Antibody variants against a RimJ/RimL family N-acetyltransferase

Target, a RimJ/RimL family protein N-acetyltransferase from Sphingomonadales: MTKDDSLGLLVTLRDGDLTLEPLREEHRAALKAVCAEDQNIWEMYALSYAPDAFDDSFYKLLTNPARLPFAAVSGGEIAGVTAWIDANPRWLSAEIGNTYLSPRFRQNKVNGRMKRLLIAHGFACGLKRIQLCVDTRNERSQAACRKIGATLEGVLRNHMITWTGYLRDSAVFSIVERDRERLGY

Starting antibody Fv, with heavy (HC) and light (LC) chains each numbered sequentially: VH: QVQLVQSGAEVKKPGASVKVSCKGSGYTFKHYNIHWVRQAPGQRLEWIGEIDNYSLYPYYNQKFKGRVTLTVDISASTAYMELSSLRSEDTAVYYCARSGSADVDLNPMDVWGQGTLVTVSS VL: DVVMTQSPLSLPVTPGEPASISCRSSQSVSDGGGLNYLNWYLQKPGQSPQLLIYGASNRASGVPDRFSGSGSGTDFTLKISRVEAEDVGVYYCMQDDHLPRTFGQGTKVEIK

The two are predicted to dock like this:
């Protein structure tokens, strides 16, 4: 299956020792090991990457035409995943999501660096709108969105059903083209 | 309103352990990290480690690895630092401090506890 | 460990006069996106440290505008435009880009 990426969003991106590589099958084993390091986090995720669900979730991420996924590599080691979601070349919009980082790499500012790399690249590819959707229960992720300068647009009521069966409300944040100068993109 | 209150001063003998508590109030405790920082008399501040209150994953300064354990009781909004095999050079004021999680790029220690004096003497 | 070096270590000042404190790190504490992981704390006599500046230049809530921070990479500066009596204490820079987090030696500011 060939994913439609007419905007060129899925390419290797670098910032120092951080690299975002297009996700490939050879990333599976290392990423599975990394995801197995967490015990208590998956409740807040739309999908589980815990050992018993990992291979199915990885397959879906790799093959879903609505996802343009990356492996995050820090210092030569697999650190996690992130993706463009629902990239639309007619409307020049996309979402950043499907983000997970191993606890070993959370203290090196990798999450913020990944987001900034993707945002800069998305605007360079011509995006007019980049959005982030976060679980309203997840105050940490909402605070992170505010700190990168994203604007809260609202809450999507009953937005999705997570892997636990939880009916999730989602806070929608965005960064749009006119924010670029203010935020340094 | 946002407040961290620590347990009282401790006097310990060499070889003993100490467990200092840090109770948070005025905010959603599990969405922040708790750091531990000490200051020996006349010395600079020294970072001991931090714990992510949501994932319960601790991060230690390698200098203290093996002697320090960081834990959290979420239901009590309380973090703990336990330091074992105490030596006289561990005499210091021990502070807890709150920060945002590692998901936030600029996550300084914005609220500090009052400090707990731990004295190690024979 | 990233070594943080402050200068001067002692800074006697006259009230109303400006003060400047330098902090140098042994490695960059900035990223390619322009963020600076450098914080400034003030420890007043007998008190816990309090946050003054984060991200090199952002004043924490409630901090008077006479305090300002600047710098990037390995070289950072805290300035007090007009020192007041309540500003006495020990000023620490701190980096939170690398593990372990590390502090400078401190700069003792006192009224002469």
């Amino acid at each position: 299956m060939t994913k439609d990426d007419s905007l060129g969003l899925l390419v290797t991106l670098r910032d120092g020792d951080l690299t975002l590589e297009p996700l490939r099958e050879e990333h599976r084993a290392a990423l599975k090991a990394v995801c197995a390091e967490d015990q208590n986090i998956w409740e807040m995720y739309a999908l589980s990457y815990a050992p018993d669900a990992f291979d199915d979730s990885f397959y879906k991420l790799l093959t879903n035409p609505a996802r343009l996924p990356f492996a995050a590599v820090s210092g030569g080691e697999i650190a996690g995943v992130t993706a463009w979601i629902d990239a639309n070349p007619r409307w020049l919009s996309a979402e950043i999501g499907n983000t997970y980082l191993s606890p070993r790499f959370r203290q090196n500012k990798v999450n913020g660096r990944m987001k900034r790399l993707l945002i800069a690249h998305g605007f360079a590819c011509g995006l007019k709108r980049i959005q982030l959707c976060v679980d309203t229960r997840n105050e940490r992720s909402q605070a992170a969105c505010r700190k990168i300068g994203a604007t809260l647009e609202g809450v999507l009521r009953n937005h999705m059903i997570t892997w636990t069966g939880y009916l999730r409300d989602s806070a929608v944040f965005s960064i749009v083209e006119r924010d670029r100068e203010r935020l340094g993109y | 309103q946002v407040q961290l209150v620590q347990s009282g001063a401790e006097v310990k003998k060499p070889g003993a352990s100490v467990k200092v508590s840090c109770k948070g109030s005025g905010y959603t405790f599990k969405h922040y990290n708790i750091h531990w920082v000490r200051q020996a008399p006349g010395q600079r501040l020294e970072w001991i480690g931090e714990i992510d209150n949501y994932s319960l994953y601790p991060y230690y300064n390698q200098k203290f690895k093996g002697r320090v354990t960081l834990t959290v009781d979420i239901s009590a909004s309380t973090a703990y630092m336990e330091l074992s095999s105490l030596r006289s050079e561990d005499t210091a004021v021990y502070y807890c401090a709150r920060s945002g999680s590692a998901d936030v790029d600029l996550n300084p220690m914005d609220v500090w506890g009052q400090g707990t004096l731990v004295t190690v003497s024979s | 460990d990233v070594v943080m070096t402050q200068s001067p270590l002692s800074l006697p000042v006259t009230p109303g006069e400006p003060a400047s404190i330098s902090c140098r790190s042994s490695q960059s504490v900035s990223d390619g996106g322009g963020l600076n992981y450098l914080n400034w704390y003030l420890q007043k006599p007998g008190q816990s440290p309090q946050l003054l500046i984060y991200g090199a230049s952002n004043r924490a809530s409630g901090v008077p505008d006479r305090f300002s921070g600047s710098g990037s990479g390995t070289d950072f500066t805290l300035k007090i435009s007009r020192v007041e009596a309540e500003d006495v204490g020990v000023y620490y820079c701190m980096q939170d880009d690398h593990l372990p987090r590390t502090f400078g030696q401190g700069t003792k500011v006192e009224i002469k």

All structures and changes in binding described here were predicted by computation, and none was measured.

Trial 1. HC p.His31Lys made the antibody less likely to bind than the start, by the model. In CDR-H1, the histidine had rested against target Glu139 and Arg140. The lysine could not be placed reliably, so repulsion from Arg140 was only a possible cause. The start remained the working design.

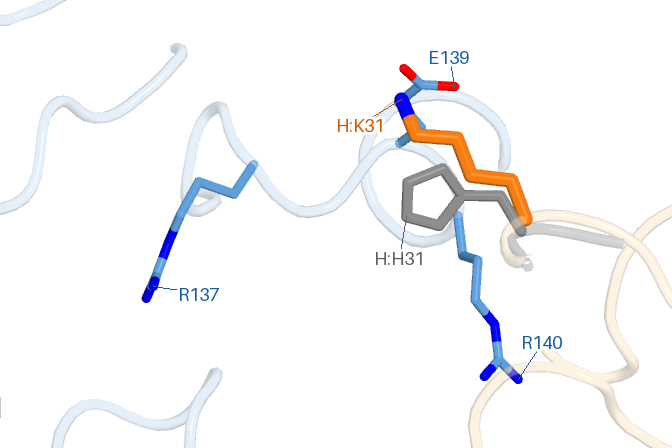
HC p.His31Lys laid onto the earlier pose, with the old side chain gray, the new one orange, and target Arg137, Glu139 and Arg140 blue. Only one of the repeated predictions is pictured each time, with dashes for its possible hydrogen bonds; the text counts only contacts that most of the models share.

Trial 2. LC p.Gly33Phe raised the predicted likelihood of binding and entered the working design. The CDR-L1 glycine had only grazed target Asp15 and Arg116, whereas phenylalanine lay against Arg116, Leu117 and Ala120 on a target helix. The ring probably helped by covering nonpolar surface that glycine could not reach.

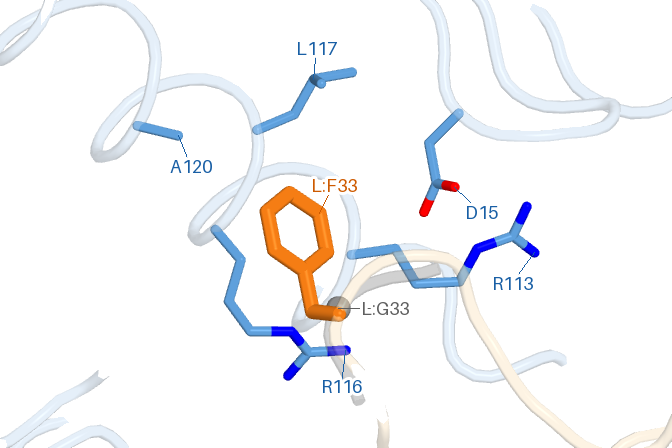
LC p.Gly33Phe with target Asp15, Arg116, Leu117 and Ala120.

Trial 3. With LC p.Arg101His, the model judged binding less likely, and arginine stayed. This CDR-L3 arginine had hydrogen-bonded to both the backbone and side chain of target Gln107, which the shorter histidine scarcely reached. A salt bridge from LC Asp96 to target Lys109 also disappeared, so the cost could not be assigned to one contact.

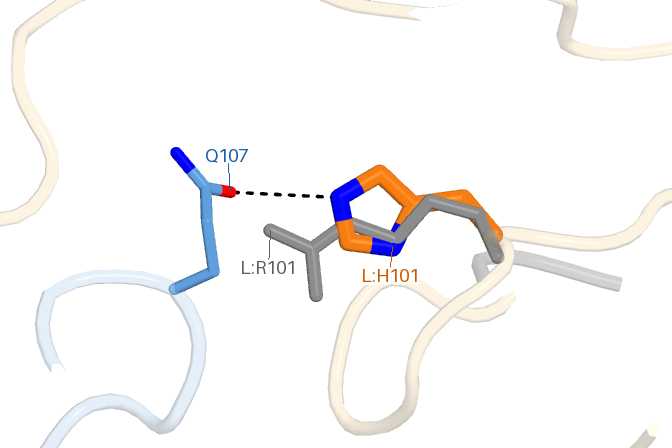
LC p.Arg101His with target Gln107.

Trial 4. HC p.Asp52Trp left the antibody far less likely to bind, by the model, and was dropped. The CDR-H2 aspartate had formed a salt bridge with target Arg140. Tryptophan had no dependable modelled position, but lost charge pairing and added bulk were both plausible causes.

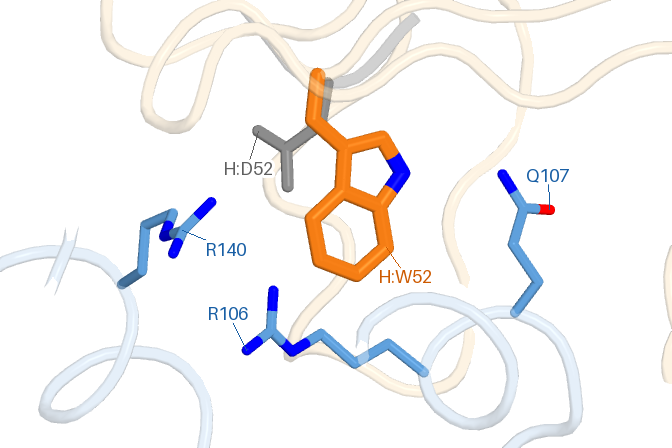
HC p.Asp52Trp with target Arg106, Gln107 and Arg140.

Trial 5. After HC p.Ser55Ile, binding was predicted to be more likely, and the replacement was kept. Serine in CDR-H2 had merely brushed target Arg140, while isoleucine settled against target Pro103. This nonpolar pairing apparently outweighed the loss of a hydrogen bond between the LC Asp96 backbone and target Lys109.

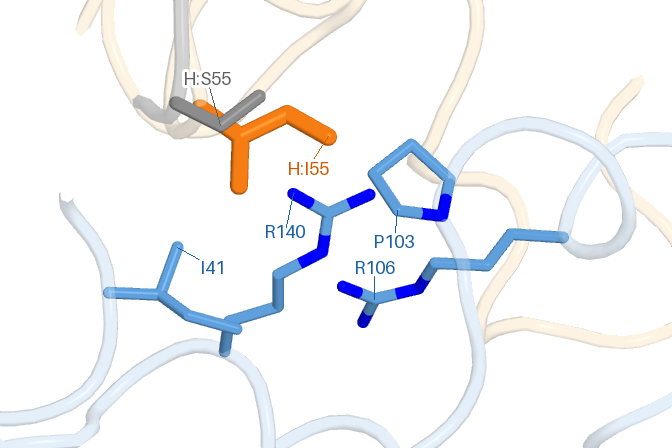
HC p.Ser55Ile with target Pro103, Arg106 and Arg140.

Trial 6. HC p.Asn107Thr left the modelled chance of binding about the same and was not adopted. Both side chains hydrogen-bonded from CDR-H3 to target Lys109, suggesting that either small polar group could fill the role.

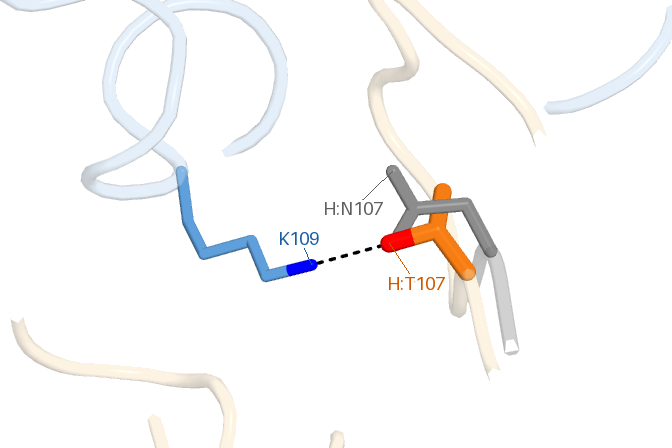
HC p.Asn107Thr with target Lys109.

Trial 7. LC p.Tyr37Asp made binding far less likely in the model, so tyrosine stayed. From CDR-L1, it had leaned on target Lys109 and hydrogen-bonded to target Arg116. Aspartate still touched Lys109 and formed a salt bridge with it, but the Arg116 bond vanished, as did packing between HC Asp103 and target Arg140. A new charge pair seemingly could not replace the ring's size and reach.

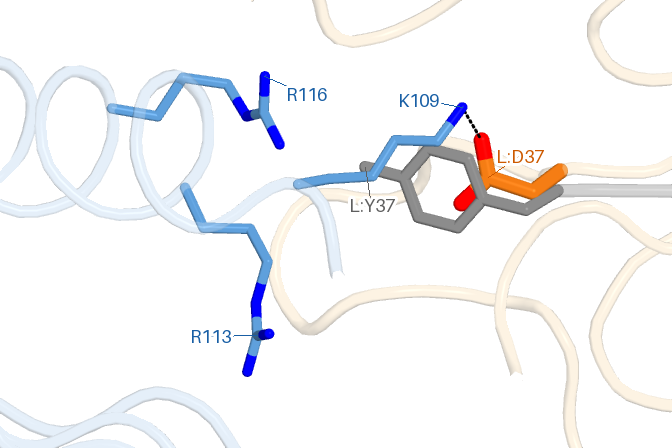
LC p.Tyr37Asp with target Lys109, Arg113 and Arg116.

Trial 8. LC p.Ser30Gln lowered the computed likelihood of binding and was set aside. The CDR-L1 serine had lightly touched target Arg113, and glutamine found no lasting partner. Nearby, LC Phe33 lost contact with target Ala120, and LC Tyr37 lost its hydrogen bond to target Arg116. The longer side chain may have disturbed its own loop.

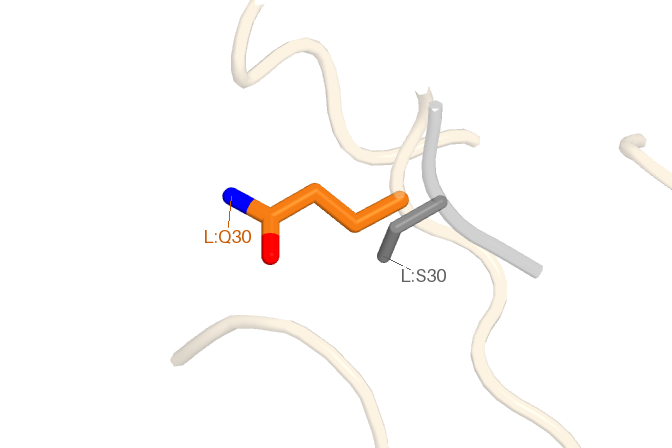
LC p.Ser30Gln, with no target residue near enough to draw.

Trial 9. HC p.Gly100Glu gave an antibody more likely to bind, by the model, which became the working design. Glycine had made no stable target contact from CDR-H3, but glutamate formed a salt bridge with target Lys147. Pairing with this lysine presumably repaid several losses, including the hydrogen bond from HC Ser101 to target Arg140.

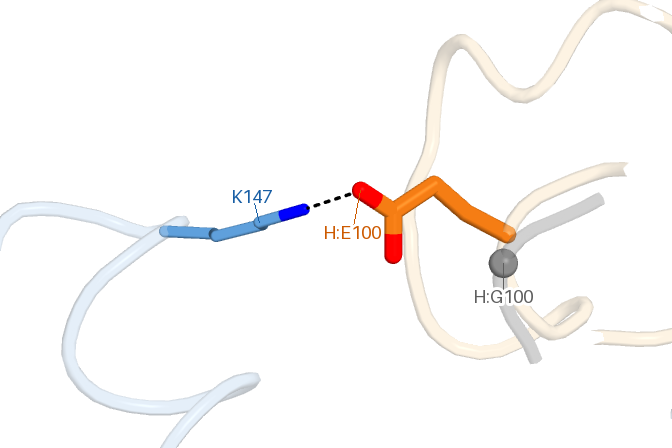
HC p.Gly100Glu with target Lys147.

Trial 10. With LC p.Asp97Phe, the predicted chance of binding rose, and the replacement was carried forward. This CDR-L3 position exchanged a salt bridge with target Arg113 for packing against both Arg113 and Lys109. Lysine and arginine carry their charges on long hydrocarbon stems, and covering these may have been worth more than the charge pair.

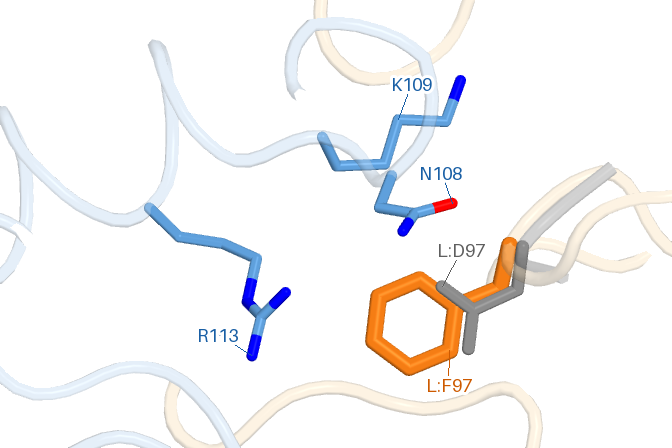
LC p.Asp97Phe with target Asn108, Lys109 and Arg113.

Trial 11. The LC p.Leu99Ser variant was about as likely to bind as the working design, by the model, and leucine stayed. In CDR-L3, packing against target Gln107 gave way to a hydrogen bond with it. LC Asp96 regained its bonds to target Lys109 while HC Ala102 lost contact with Gln107, and these changes apparently balanced.

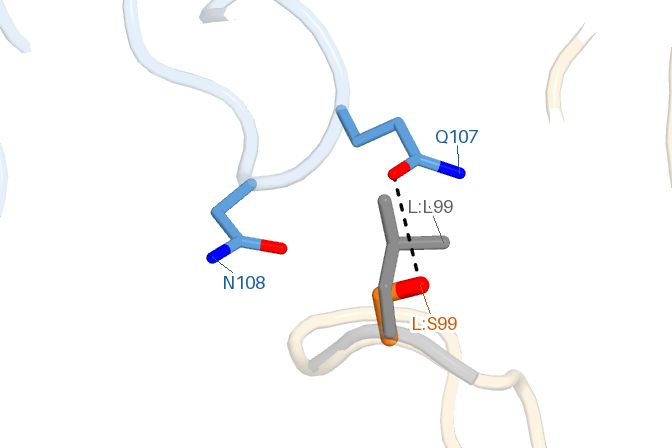
LC p.Leu99Ser with target Gln107 and Asn108.

Trial 12. LC p.Arg101Gln hardly altered the predicted likelihood of binding and was not kept. Arginine had hydrogen-bonded to the backbone of target Gln107 but also sat near the positive charge of target Lys109. Glutamine held no steady contact, so relief from repulsion may have offset the lost bond. Losing Gln107 contact alone therefore did not explain histidine's poorer result in an earlier working design.

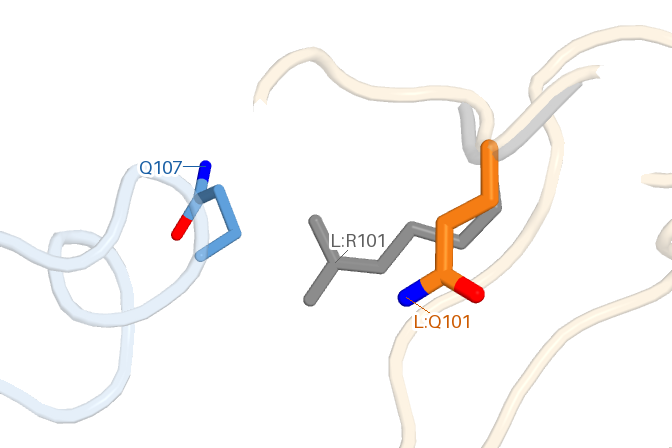
LC p.Arg101Gln with target Gln107.

Trial 13. After HC p.Ser101Thr, the model found binding about equally likely, and serine was retained. Both residues lay against target Arg140 from CDR-H3, and the extra methyl group added no new contact.

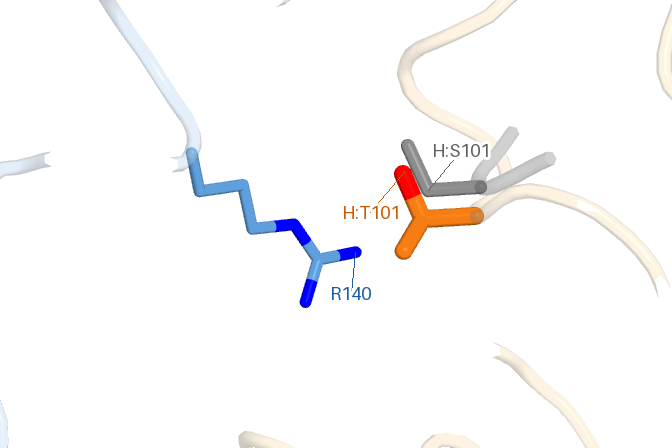
HC p.Ser101Thr with target Arg140.

Trial 14. HC p.Glu50Gln + HC p.Val104Trp made binding more likely, by the model, and both joined the working design. Position 50 in CDR-H2 kept its hydrogen bond to target Gln107. In CDR-H3, valine had touched target Lys147, whereas tryptophan nestled among the target's helical residues Asn111, Gly112, Lys115, Ala144, Cys145 and Ile148, its backbone hydrogen-bonding to target Arg116. HC Asn33, Asp52 and Ser101 gained hydrogen bonds to Gln107, although some other CDR-H3 contacts were lost. The ring's broad packing was a plausible contributor, but neither replacement was tested alone.

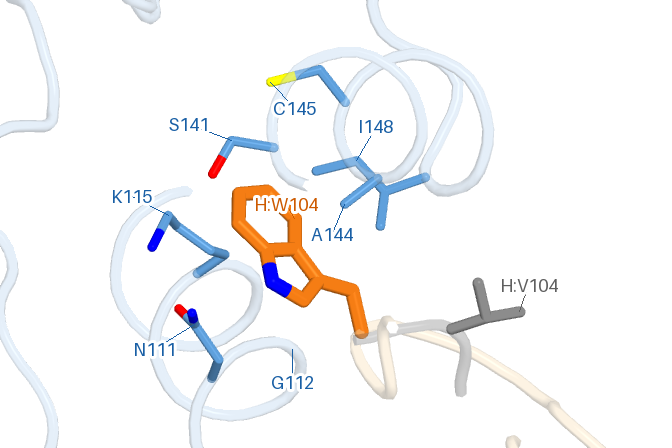
HC p.Val104Trp with target Asn111, Gly112, Lys115, Ala144, Cys145 and Ile148.

Trial 15. With HC p.Asp52Tyr + LC p.Phe33Thr, predicted binding became far less likely, and both were discarded. Tyrosine only skimmed target Arg106, giving up aspartate's salt bridge to target Arg140 and hydrogen bond to target Gln107. HC Asn33 and Gln50 lost their Gln107 bonds too. Threonine kept phenylalanine's contacts with target Arg116 and Leu117, lost that with Asp15, and hydrogen-bonded to Arg116. Trial 4 cast suspicion on HC position 52, though the two effects could not be separated.

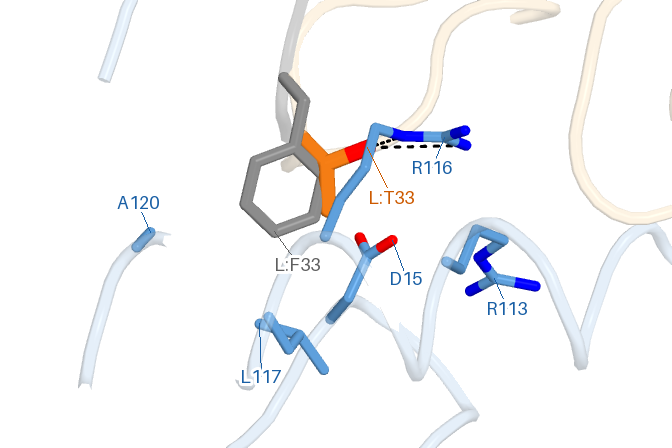
LC p.Phe33Thr with target Asp15, Arg116 and Leu117.

Trial 16. HC p.Ala102Asp left the computed chance of binding essentially unchanged, so alanine stayed. Aspartate preserved this CDR-H3 position's contact with target Arg140, adding contact with target Ala144 and a salt bridge to target Lys147. The contacts did not explain the lack of benefit.

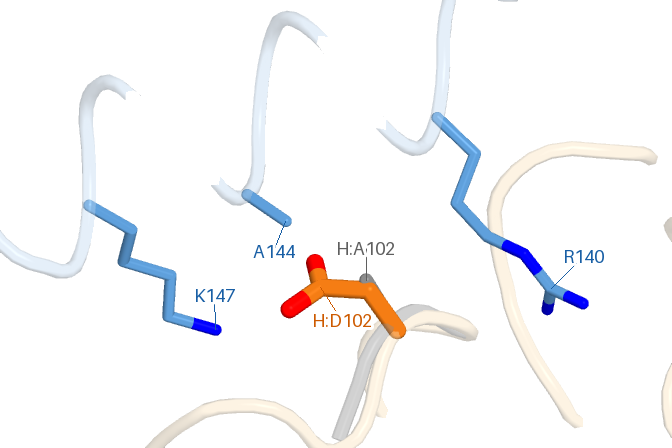
HC p.Ala102Asp with target Arg140, Ala144 and Lys147.

The best design overall was that of trial 14, which was far more likely to bind than the start, by the model, and had a confidently predicted interface. It carried HC p.Glu50Gln + p.Ser55Ile + p.Gly100Glu + p.Val104Trp and LC p.Gly33Phe + p.Asp97Phe.

Final sequence: VH: QVQLVQSGAEVKKPGASVKVSCKGSGYTFKHYNIHWVRQAPGQRLEWIGQIDNYILYPYYNQKFKGRVTLTVDISASTAYMELSSLRSEDTAVYYCARSESADWDLNPMDVWGQGTLVTVSS VL: DVVMTQSPLSLPVTPGEPASISCRSSQSVSDGFGLNYLNWYLQKPGQSPQLLIYGASNRASGVPDRFSGSGSGTDFTLKISRVEAEDVGVYYCMQDFHLPRTFGQGTKVEIK

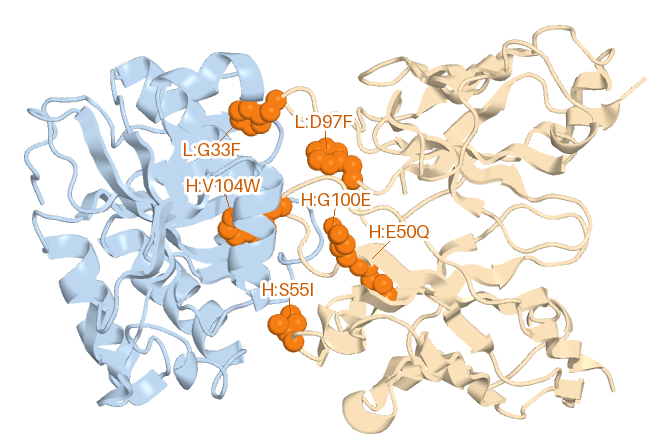
The final complex, with the target pale blue, the antibody pale orange and side chains differing from the start as orange spheres.

Against this positively charged site, the predictions favored well-placed acids combined with nonpolar packing. HC Asp52, Glu100 and Asp105 paired with target Arg140, Lys147 and Arg116, respectively. Rings were favored at LC 33, over target Arg116 and Leu117, and at LC 97, over target Lys109 and Arg113. Isoleucine suited HC 55 beside target Pro103, and tyrosine suited LC 37 beside target Lys109. Tryptophan at HC 104, against the target's helices, was favored together with glutamine at HC 50, part of a polar network around target Gln107.

The predictions disfavored bulky aromatics at HC 52 and aspartate at LC 37 most strongly, followed by lysine at HC 31, glutamine at LC 30 and histidine at LC 101. They did not reward every added salt bridge: at LC 37 and LC 97, an aromatic ring beside the target's basic side chains was preferred to an acid.